Antibody mutations against a Lacal_2735 family protein

The target is a Lacal_2735 family protein from Allomuricauda, possibly a single domain of it: MFNFLRNKPDCPPLCQLDQLYKHTISKLPINEKIAYCERLLESSRFQLSHSCPKKDLGHFKNLVLAAEAELQQLRSIR

The starting antibody Fv, with heavy (HC) and light (LC) chains each numbered sequentially: VH: QVQLVQSGAELKKPGSSVKVSCKASGYTFTGPYINWVKQAPGQGLEWIGRINLNNGKTHYNQDFKDKATLTVDKSTNTAYMELSSLRSEDTAVYYCAREWAIRLDDWGQGTLVTVSS VL: DIQMTQSPSTLSASVGDRVTITCKASENINKYLSWYQQKPGKAPKLLIYGASLLQTGVPSRFSGSGSGTDFTLTISSLQPDDFATYYCGQVRSDPYTFGQGTKVEVK

Co-folded model of the target and the binder:
Amino acid sequence: MFNFLRNKPDCPPLCQLDQLYKHTISKLPINEKIAYCERLLESSRFQLSHSCPKKDLGHFKNLVLAAEAELQQLRSIR
Amino acid sequence: QVQLVQSGAELKKPGSSVKVSCKASGYTFTGPYINWVKQAPGQGLEWIGRINLNNGKTHYNQDFKDKATLTVDKSTNTAYMELSSLRSEDTAVYYCAREWAIRLDDWGQGTLVTVSS
Amino acid sequence: DIQMTQSPSTLSASVGDRVTITCKASENINKYLSWYQQKPGKAPKLLIYGASLLQTGVPSRFSGSGSGTDFTLTISSLQPDDFATYYCGQVRSDPYTFGQGTKVEVK
């Protein structure tokens, strides 16, 4: 069942996970969005590969998935 | 509790070199980037450069390219900055700072390097 | 290089005052602007990133605004712990550059 007041999100799923992307980066030119997502993905992957605290594992796994999806989308329309 | 721990203060003579270390304490990660920042006595902050702890790739402020050399020891997950041909104007506190997704969000305690004859 | 110019250089204030510090970039940095607090003998501490986003653990009396070249740090009601030097810094492009600092001191 669709919600008429929320037919499309204002921002991709990454916005639910990263405040800088939500409030700032998502509104910038595509090349800047790509550059930021690449840095975010690198940072999130680093965190997961270097003894990430258990309580934070889910968050960083979701960041990796969302940043990968956003990069795929951005690169397809550039 | 995140803390970057730097090596201790150094007293050096002109013409010598110094190597400052930077390692995470209380956390198990220090990256992916470590930035280095100079603060001369009574002065502001000056960016020296950064190094990627995974692959050792460096980015330098051109003003420091012939002064500073950034390296990483992956086996100890430790970043290093070496300052060469020390002069009196190299007297400063030197900070390392973690960069996470373009944020300098954790800073080491600083290392005072004093160059005097 | 992108030059960052802060004003004022020194600001005298009392507990409870609203404090405003400005930072101007020599070219457009979008919102790639951070604010840092530094107390004597201590490392800088990140307060604000992305011009307006609070770093975790920073009190809500700190706020930031601006985009492009003109940015503002505001302390809505100054507390004793807030007497310090404040720096803006841009992270849009290499070399990263900082303002010269604003010392907030007891009136």

Every structure and every verdict on binding here comes from prediction, and none has been measured.

1. We begin in CDR-H1 with HC p.Pro32Ala, which brings a large predicted loss. The proline lies against target Glu42, Ser43 and Phe46, along a helix, whereas the mutant cannot be placed reliably on the target. Alanine offers less surface and frees the backbone, so the ring probably both fills space and shapes the loop. The starting design remains the current lead.

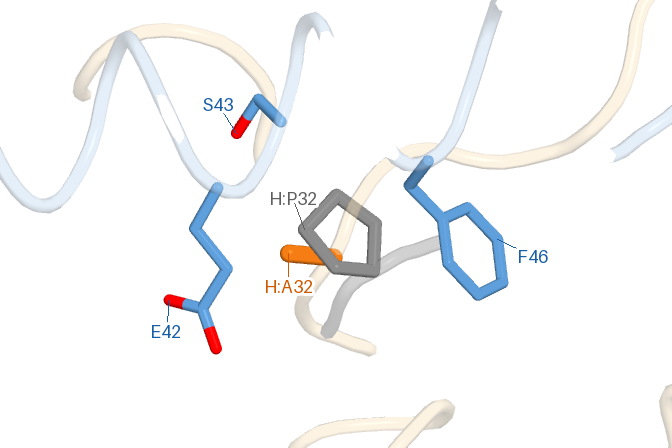
HC p.Pro32Ala beside target Glu42, Ser43 and Phe46, with the old side chain in gray, the new in orange and target residues in blue. Here and below, any dashes link polar atoms that lie close in one sampled model; the text counts only contacts that most of the models share.

2. In the same loop, HC p.Phe29Tyr gives a predicted gain. The phenylalanine touches target Phe46 and Gln47; the tyrosine keeps Gln47 and trades Phe46 for Pro53, in a target loop. Aromatic rings sit well against proline, and the hydroxyl may suit these partly polar surroundings. This mutant becomes the current lead.

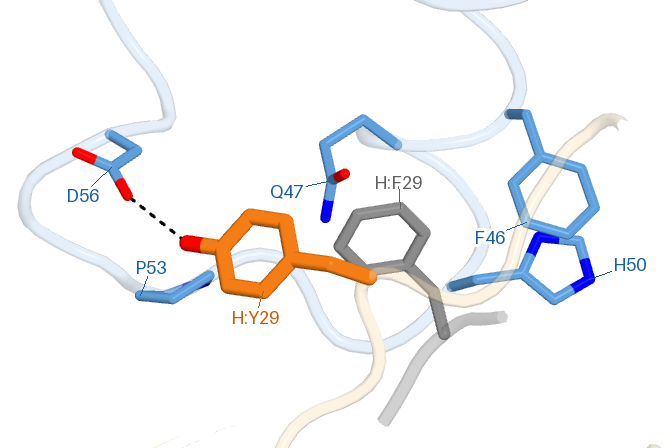
HC p.Phe29Tyr with target Phe46, Gln47, His50, Pro53 and Asp56.

3. Pairing HC p.Pro32Ala with HC p.Ile102Phe produces a large predicted loss. In the current lead, the proline meets target Glu42, Ser43 and Phe46, while the isoleucine, in CDR-H3, rests against target Leu20, Tyr36 and Arg39. No dependable complex emerges for the mutant. The alanine has already been costly alone, so we learn little about the phenylalanine.

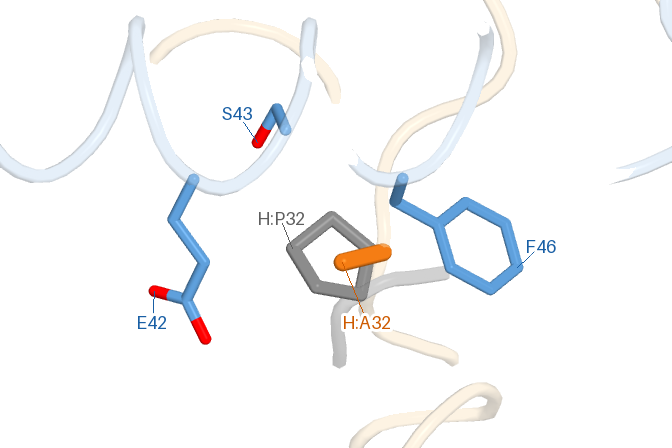
HC p.Pro32Ala with target Glu42, Ser43 and Phe46.

4. Over in CDR-L3, LC p.Arg92Tyr also yields a large predicted loss. The arginine forms a salt bridge with target Glu32, and with tyrosine the binding position becomes uncertain. A neutral ring cannot replace that charge pairing, which is a plausible reason for the result.

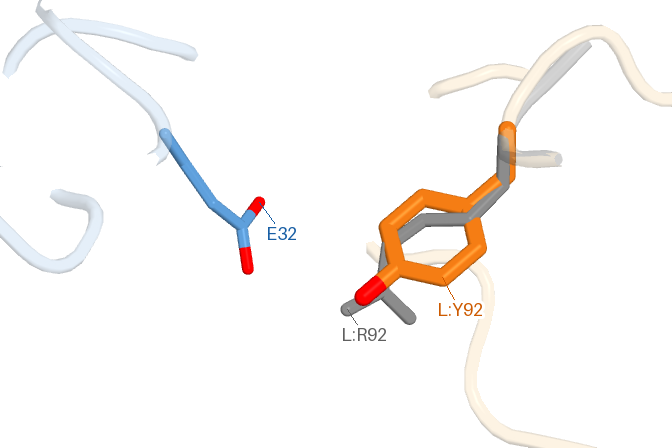
LC p.Arg92Tyr near target Glu32, with the mutant laid onto the earlier design's pose.

5. HC p.Leu53Ile, in CDR-H2, comes out as a predicted loss. Both side chains touch target Phe46, but elsewhere HC Tyr29 lets go of target Gln47, and HC Trp100 loses a hydrogen bond to the backbone of target Ser43. Isoleucine branches closer to the backbone than leucine does, and that shape may nudge the antibody out of its fit. We keep the leucine.

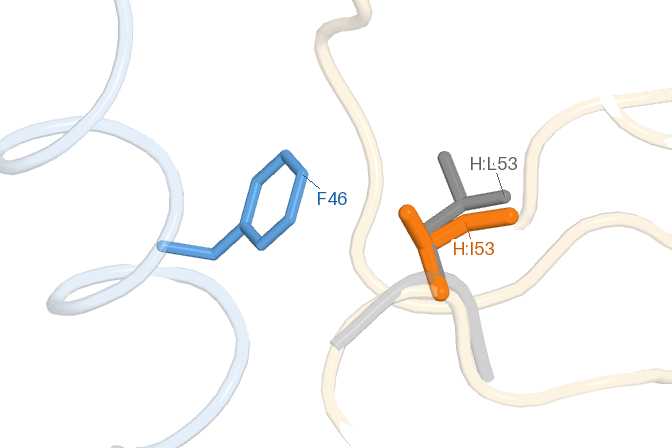
HC p.Leu53Ile beside target Phe46.

6. A large predicted loss follows when HC p.Gly31Trp is combined with LC p.Arg92Asn. The CDR-H1 glycine only grazes target Phe46, the arginine pairs with target Glu32, and the mutant has no trustworthy placement. Tryptophan could crowd the helix, and asparagine removes the charge, but we cannot separate the effects.

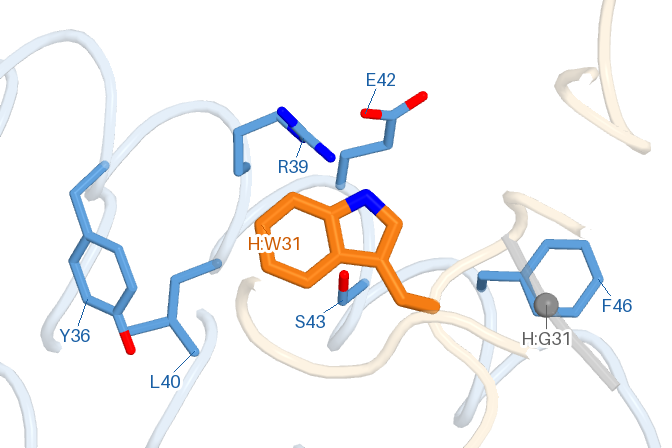
HC p.Gly31Trp, laid onto the earlier design's pose, with target Tyr36, Arg39, Leu40, Glu42, Ser43 and Phe46.

7. Next come HC p.Arg103Ser and LC p.Arg92His, and the predicted loss is large. In the current lead, the CDR-H3 arginine makes a salt bridge with target Asp18 and a hydrogen bond to target Tyr36, while the LC arginine engages target Glu32. The mutant's complex is too uncertain to read. Serine is short and histidine mostly neutral, so both charge pairs are probably forfeited, and either change could be responsible.

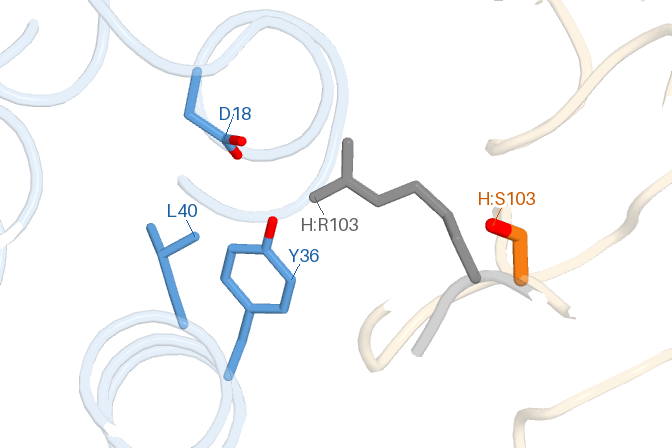
HC p.Arg103Ser, laid onto the earlier design's pose, with target Asp18, Tyr36 and Leu40.

8. On its own, HC p.Ile102Phe causes a large predicted loss. The ring retains the isoleucine's contacts with target Tyr36 and Arg39 but misses Leu20. HC Trp100 also loses its hydrogen bond to the target Ser43 backbone, and LC Tyr32 loses both its contact with target Leu28 and its hydrogen bond to target Glu32. Within this version of CDR-H3, the bulkier side chain seems to unsettle both chains.

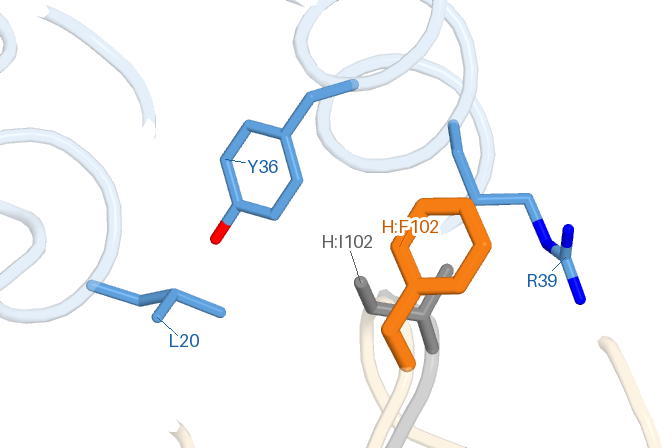
HC p.Ile102Phe with target Leu20, Tyr36 and Arg39.

9. For HC p.Trp100Asn, also in CDR-H3, we see a large predicted loss. The tryptophan spans target Leu40, Ser43, Phe60 and Leu63, and hydrogen-bonds to the Ser43 backbone. With asparagine, the antibody finds no convincing position. A small amide cannot cover this largely hydrophobic patch, which suggests the indole is an anchor.

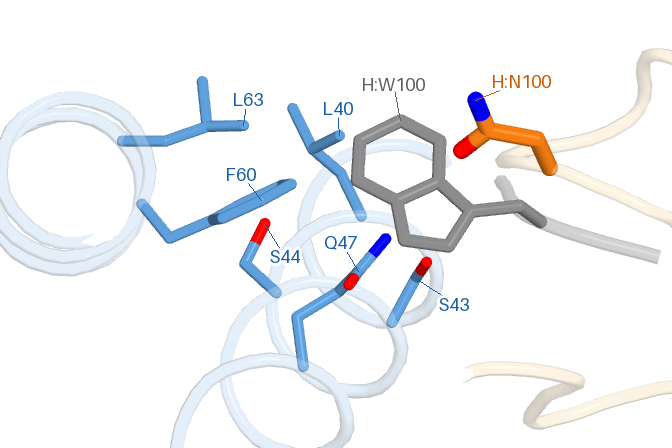
HC p.Trp100Asn with target Leu40, Ser43, Ser44, Gln47, Phe60 and Leu63.

10. HC p.Pro32Ala returns, now alone on the current lead, and the result is a large predicted loss. Where the proline sits against target Glu42, Ser43 and Phe46, the alanine leaves us without a reliable complex. Having HC Tyr29 nearby evidently does not make up for the missing ring.

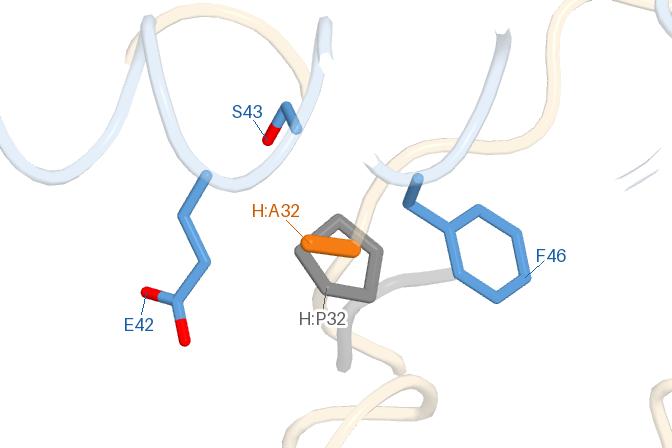
HC p.Pro32Ala next to target Glu42, Ser43 and Phe46.

11. Together, HC p.Ala101Pro and HC p.Ile102Phe deliver a predicted gain. The alanine touches target Leu40 and makes a backbone hydrogen bond to target Ser43. Proline gives up that bond but nestles against target Tyr36, Arg39, Leu40 and Ser43. The phenylalanine now reaches target Leu20 and Tyr36, leaving Arg39. Elsewhere, HC Thr30 gains a backbone hydrogen bond to target Gln47, HC Trp100 loses target Leu63 and its bond to Ser43, and LC Asn30 loses target Leu28. Since the phenylalanine alone is unfavorable, the proline makes the difference in its presence, perhaps by setting the loop so the ring fits. We have no mutant with the proline alone. Both mutations enter the current lead.

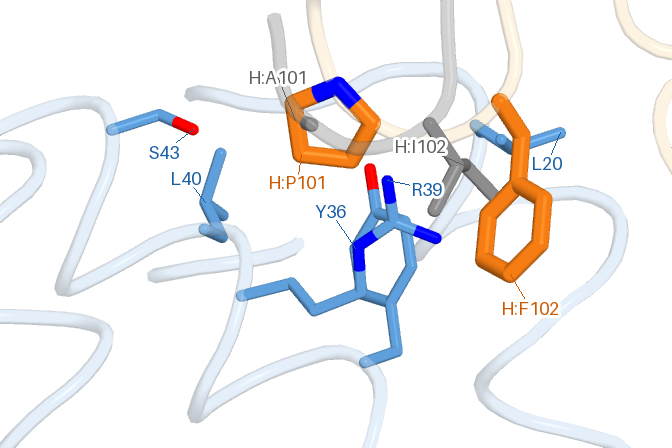
HC p.Ala101Pro and HC p.Ile102Phe with target Leu20, Tyr36, Arg39, Leu40 and Ser43.

12. HC p.Gly31Ala with HC p.Pro32Ala incurs a large predicted loss. At HC position 31, either residue just brushes target Phe46. At HC position 32, alanine keeps target Glu42 and Phe46 but no longer reaches Ser43. HC Arg103 loses its hydrogen bond to target Tyr36, though LC Tyr32 picks up target Leu28. Earlier mutants make the missing proline the likely cause, while the glycine's share is unknown.

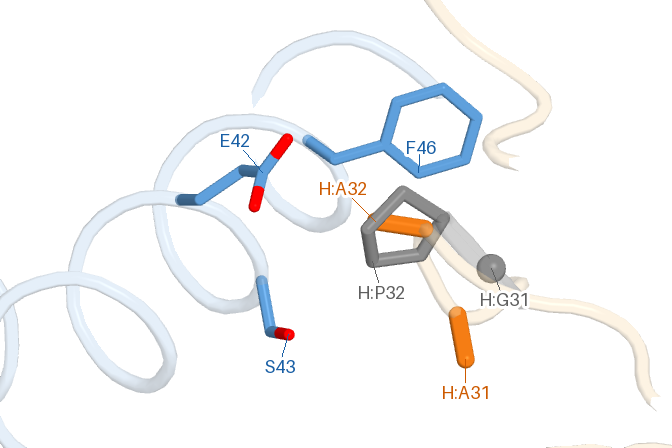
HC p.Pro32Ala and HC p.Gly31Ala with target Glu42, Ser43 and Phe46.

13. With HC p.Arg103Ile, the predicted loss is large. The arginine's hydrogen bond to target Tyr36 gives way to a hydrophobic contact with target Leu20. HC Phe102 shifts from Leu20 to target Arg39, HC Pro101 loses Tyr36, and LC Tyr32 gains target Leu28. The isoleucine appears to take over its neighbor's partner while removing a polar link that may help position CDR-H3.

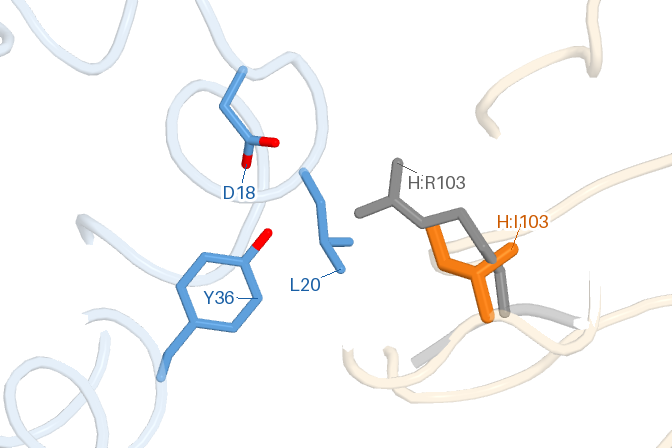
HC p.Arg103Ile with target Asp18, Leu20 and Tyr36.

14. Combining HC p.Tyr29Lys and LC p.Leu53Ser leads to a large predicted loss. In the current lead, the tyrosine contacts target Gln47, Pro53, Asp56 and Phe60, with a hydrogen bond to Asp56; lysine keeps only Phe60. The CDR-L2 leucine lies along target Gln19, Leu20 and His23, whereas serine hardly reaches Leu20. New contacts from HC Phe102 to target Arg39, LC Tyr32 to target Glu32 and LC Tyr49 to target Leu20 do not compensate. Both mutations shed packing, so either may contribute.

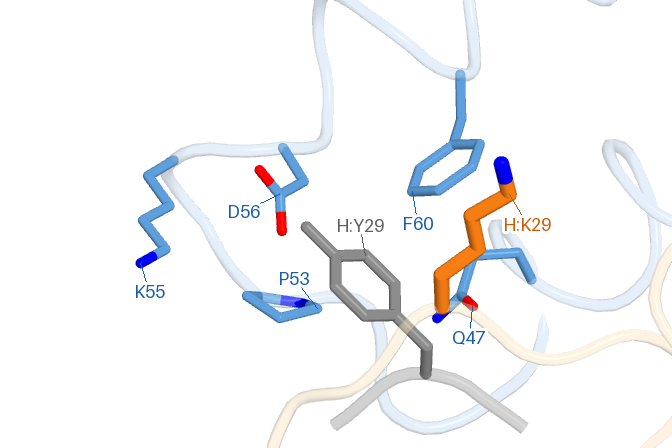
HC p.Tyr29Lys with target Gln47, Pro53, Lys55, Asp56 and Phe60.

15. The mutant carrying HC p.Pro32Ala and LC p.Asn30Ala shows a large predicted loss. The HC alanine holds on to target Phe46 but drops Glu42 and Ser43. In CDR-L1, a faint contact with target Glu32 becomes a faint one with Leu28. LC Tyr32 gains target Leu28 and a hydrogen bond to Glu32, and LC Tyr49 gains target Leu20, which HC Phe102 loses. Removing the proline is again the likelier cause, though the LC mutation is not tested alone.

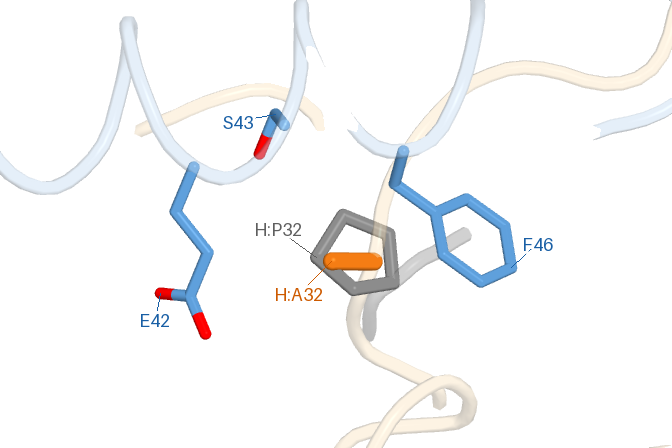
HC p.Pro32Ala alongside target Glu42, Ser43 and Phe46.

16. HC p.Tyr33Arg plus HC p.Trp100Arg registers a large predicted loss. The CDR-H1 tyrosine only skims target Arg39 and Glu42; its replacement forms a salt bridge with Glu42 but presses against the like-charged Arg39. At HC position 100, the tryptophan's contacts with target Leu40, Ser43 and Phe60 vanish, and arginine finds no lasting partner. HC Phe102 moves from target Leu20 to Arg39 and HC Arg103 releases target Tyr36, while LC Tyr32 gains a hydrogen bond to target Glu32. Losing the indole may be enough, as with asparagine, and repulsion could add to the cost.

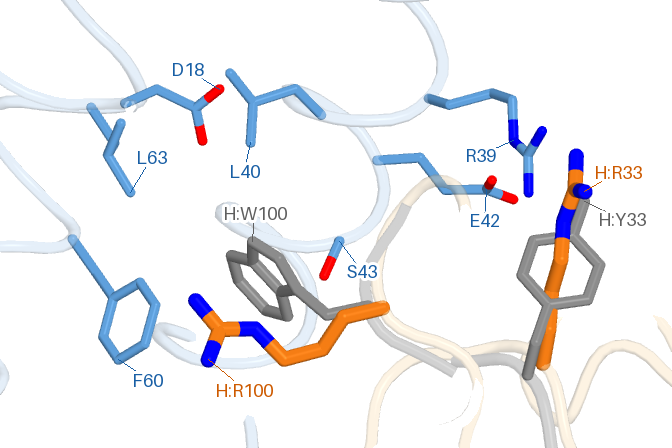
HC p.Trp100Arg and HC p.Tyr33Arg with target Asp18, Arg39, Leu40, Glu42, Ser43, Phe60 and Leu63.

The best design overall is mutant 11, carrying HC p.Phe29Tyr, p.Ala101Pro and p.Ile102Phe. It shows a large predicted gain over the start, and its interface is modelled with confidence.

Its sequence is: VH: QVQLVQSGAELKKPGSSVKVSCKASGYTYTGPYINWVKQAPGQGLEWIGRINLNNGKTHYNQDFKDKATLTVDKSTNTAYMELSSLRSEDTAVYYCAREWPFRLDDWGQGTLVTVSS VL: DIQMTQSPSTLSASVGDRVTITCKASENINKYLSWYQQKPGKAPKLLIYGASLLQTGVPSRFSGSGSGTDFTLTISSLQPDDFATYYCGQVRSDPYTFGQGTKVEVK

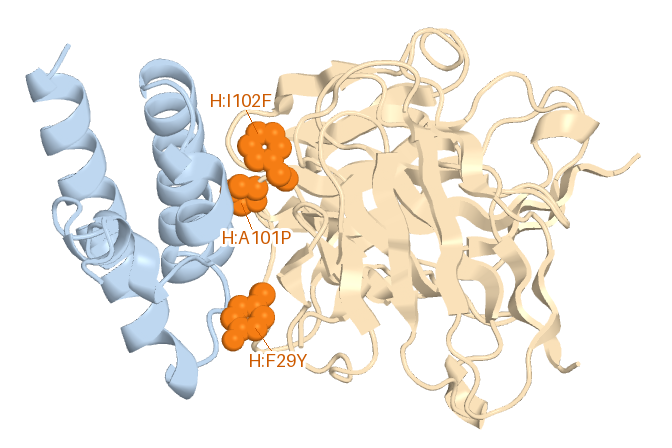
The final complex, with the target in pale blue, the binder in pale orange and side chains that differ from the start as orange spheres.

So what does this target want? The predictions favor rings set closely against its helices. In CDR-H3, that means HC Trp100 over target Leu40, Ser43 and Phe60, followed by HC Pro101 and HC Phe102 as a pair, covering target Leu20, Tyr36 and the neighboring helical surface. In CDR-H1, they favor the compact HC Pro32 against target Glu42, Ser43 and Phe46, and HC Tyr29, whose ring and hydroxyl suit the region around target Pro53 and Asp56.

Around that core, the favored design keeps leucine at HC position 53 for target Phe46 and at LC position 53 for target Gln19, Leu20 and His23. Polar support comes from HC Arg103 to target Tyr36, HC Glu99 to target Arg39 and HC Asn52 to target Glu42, although the last two are never mutated. LC Arg92 also looks worth keeping, even though its salt bridge to target Glu32 does not appear in the final model.

The predictions argue against alanine at HC position 32, polar or charged replacements for HC Trp100, isoleucine at HC positions 53 and 103, and phenylalanine at HC position 102 without the proline before it.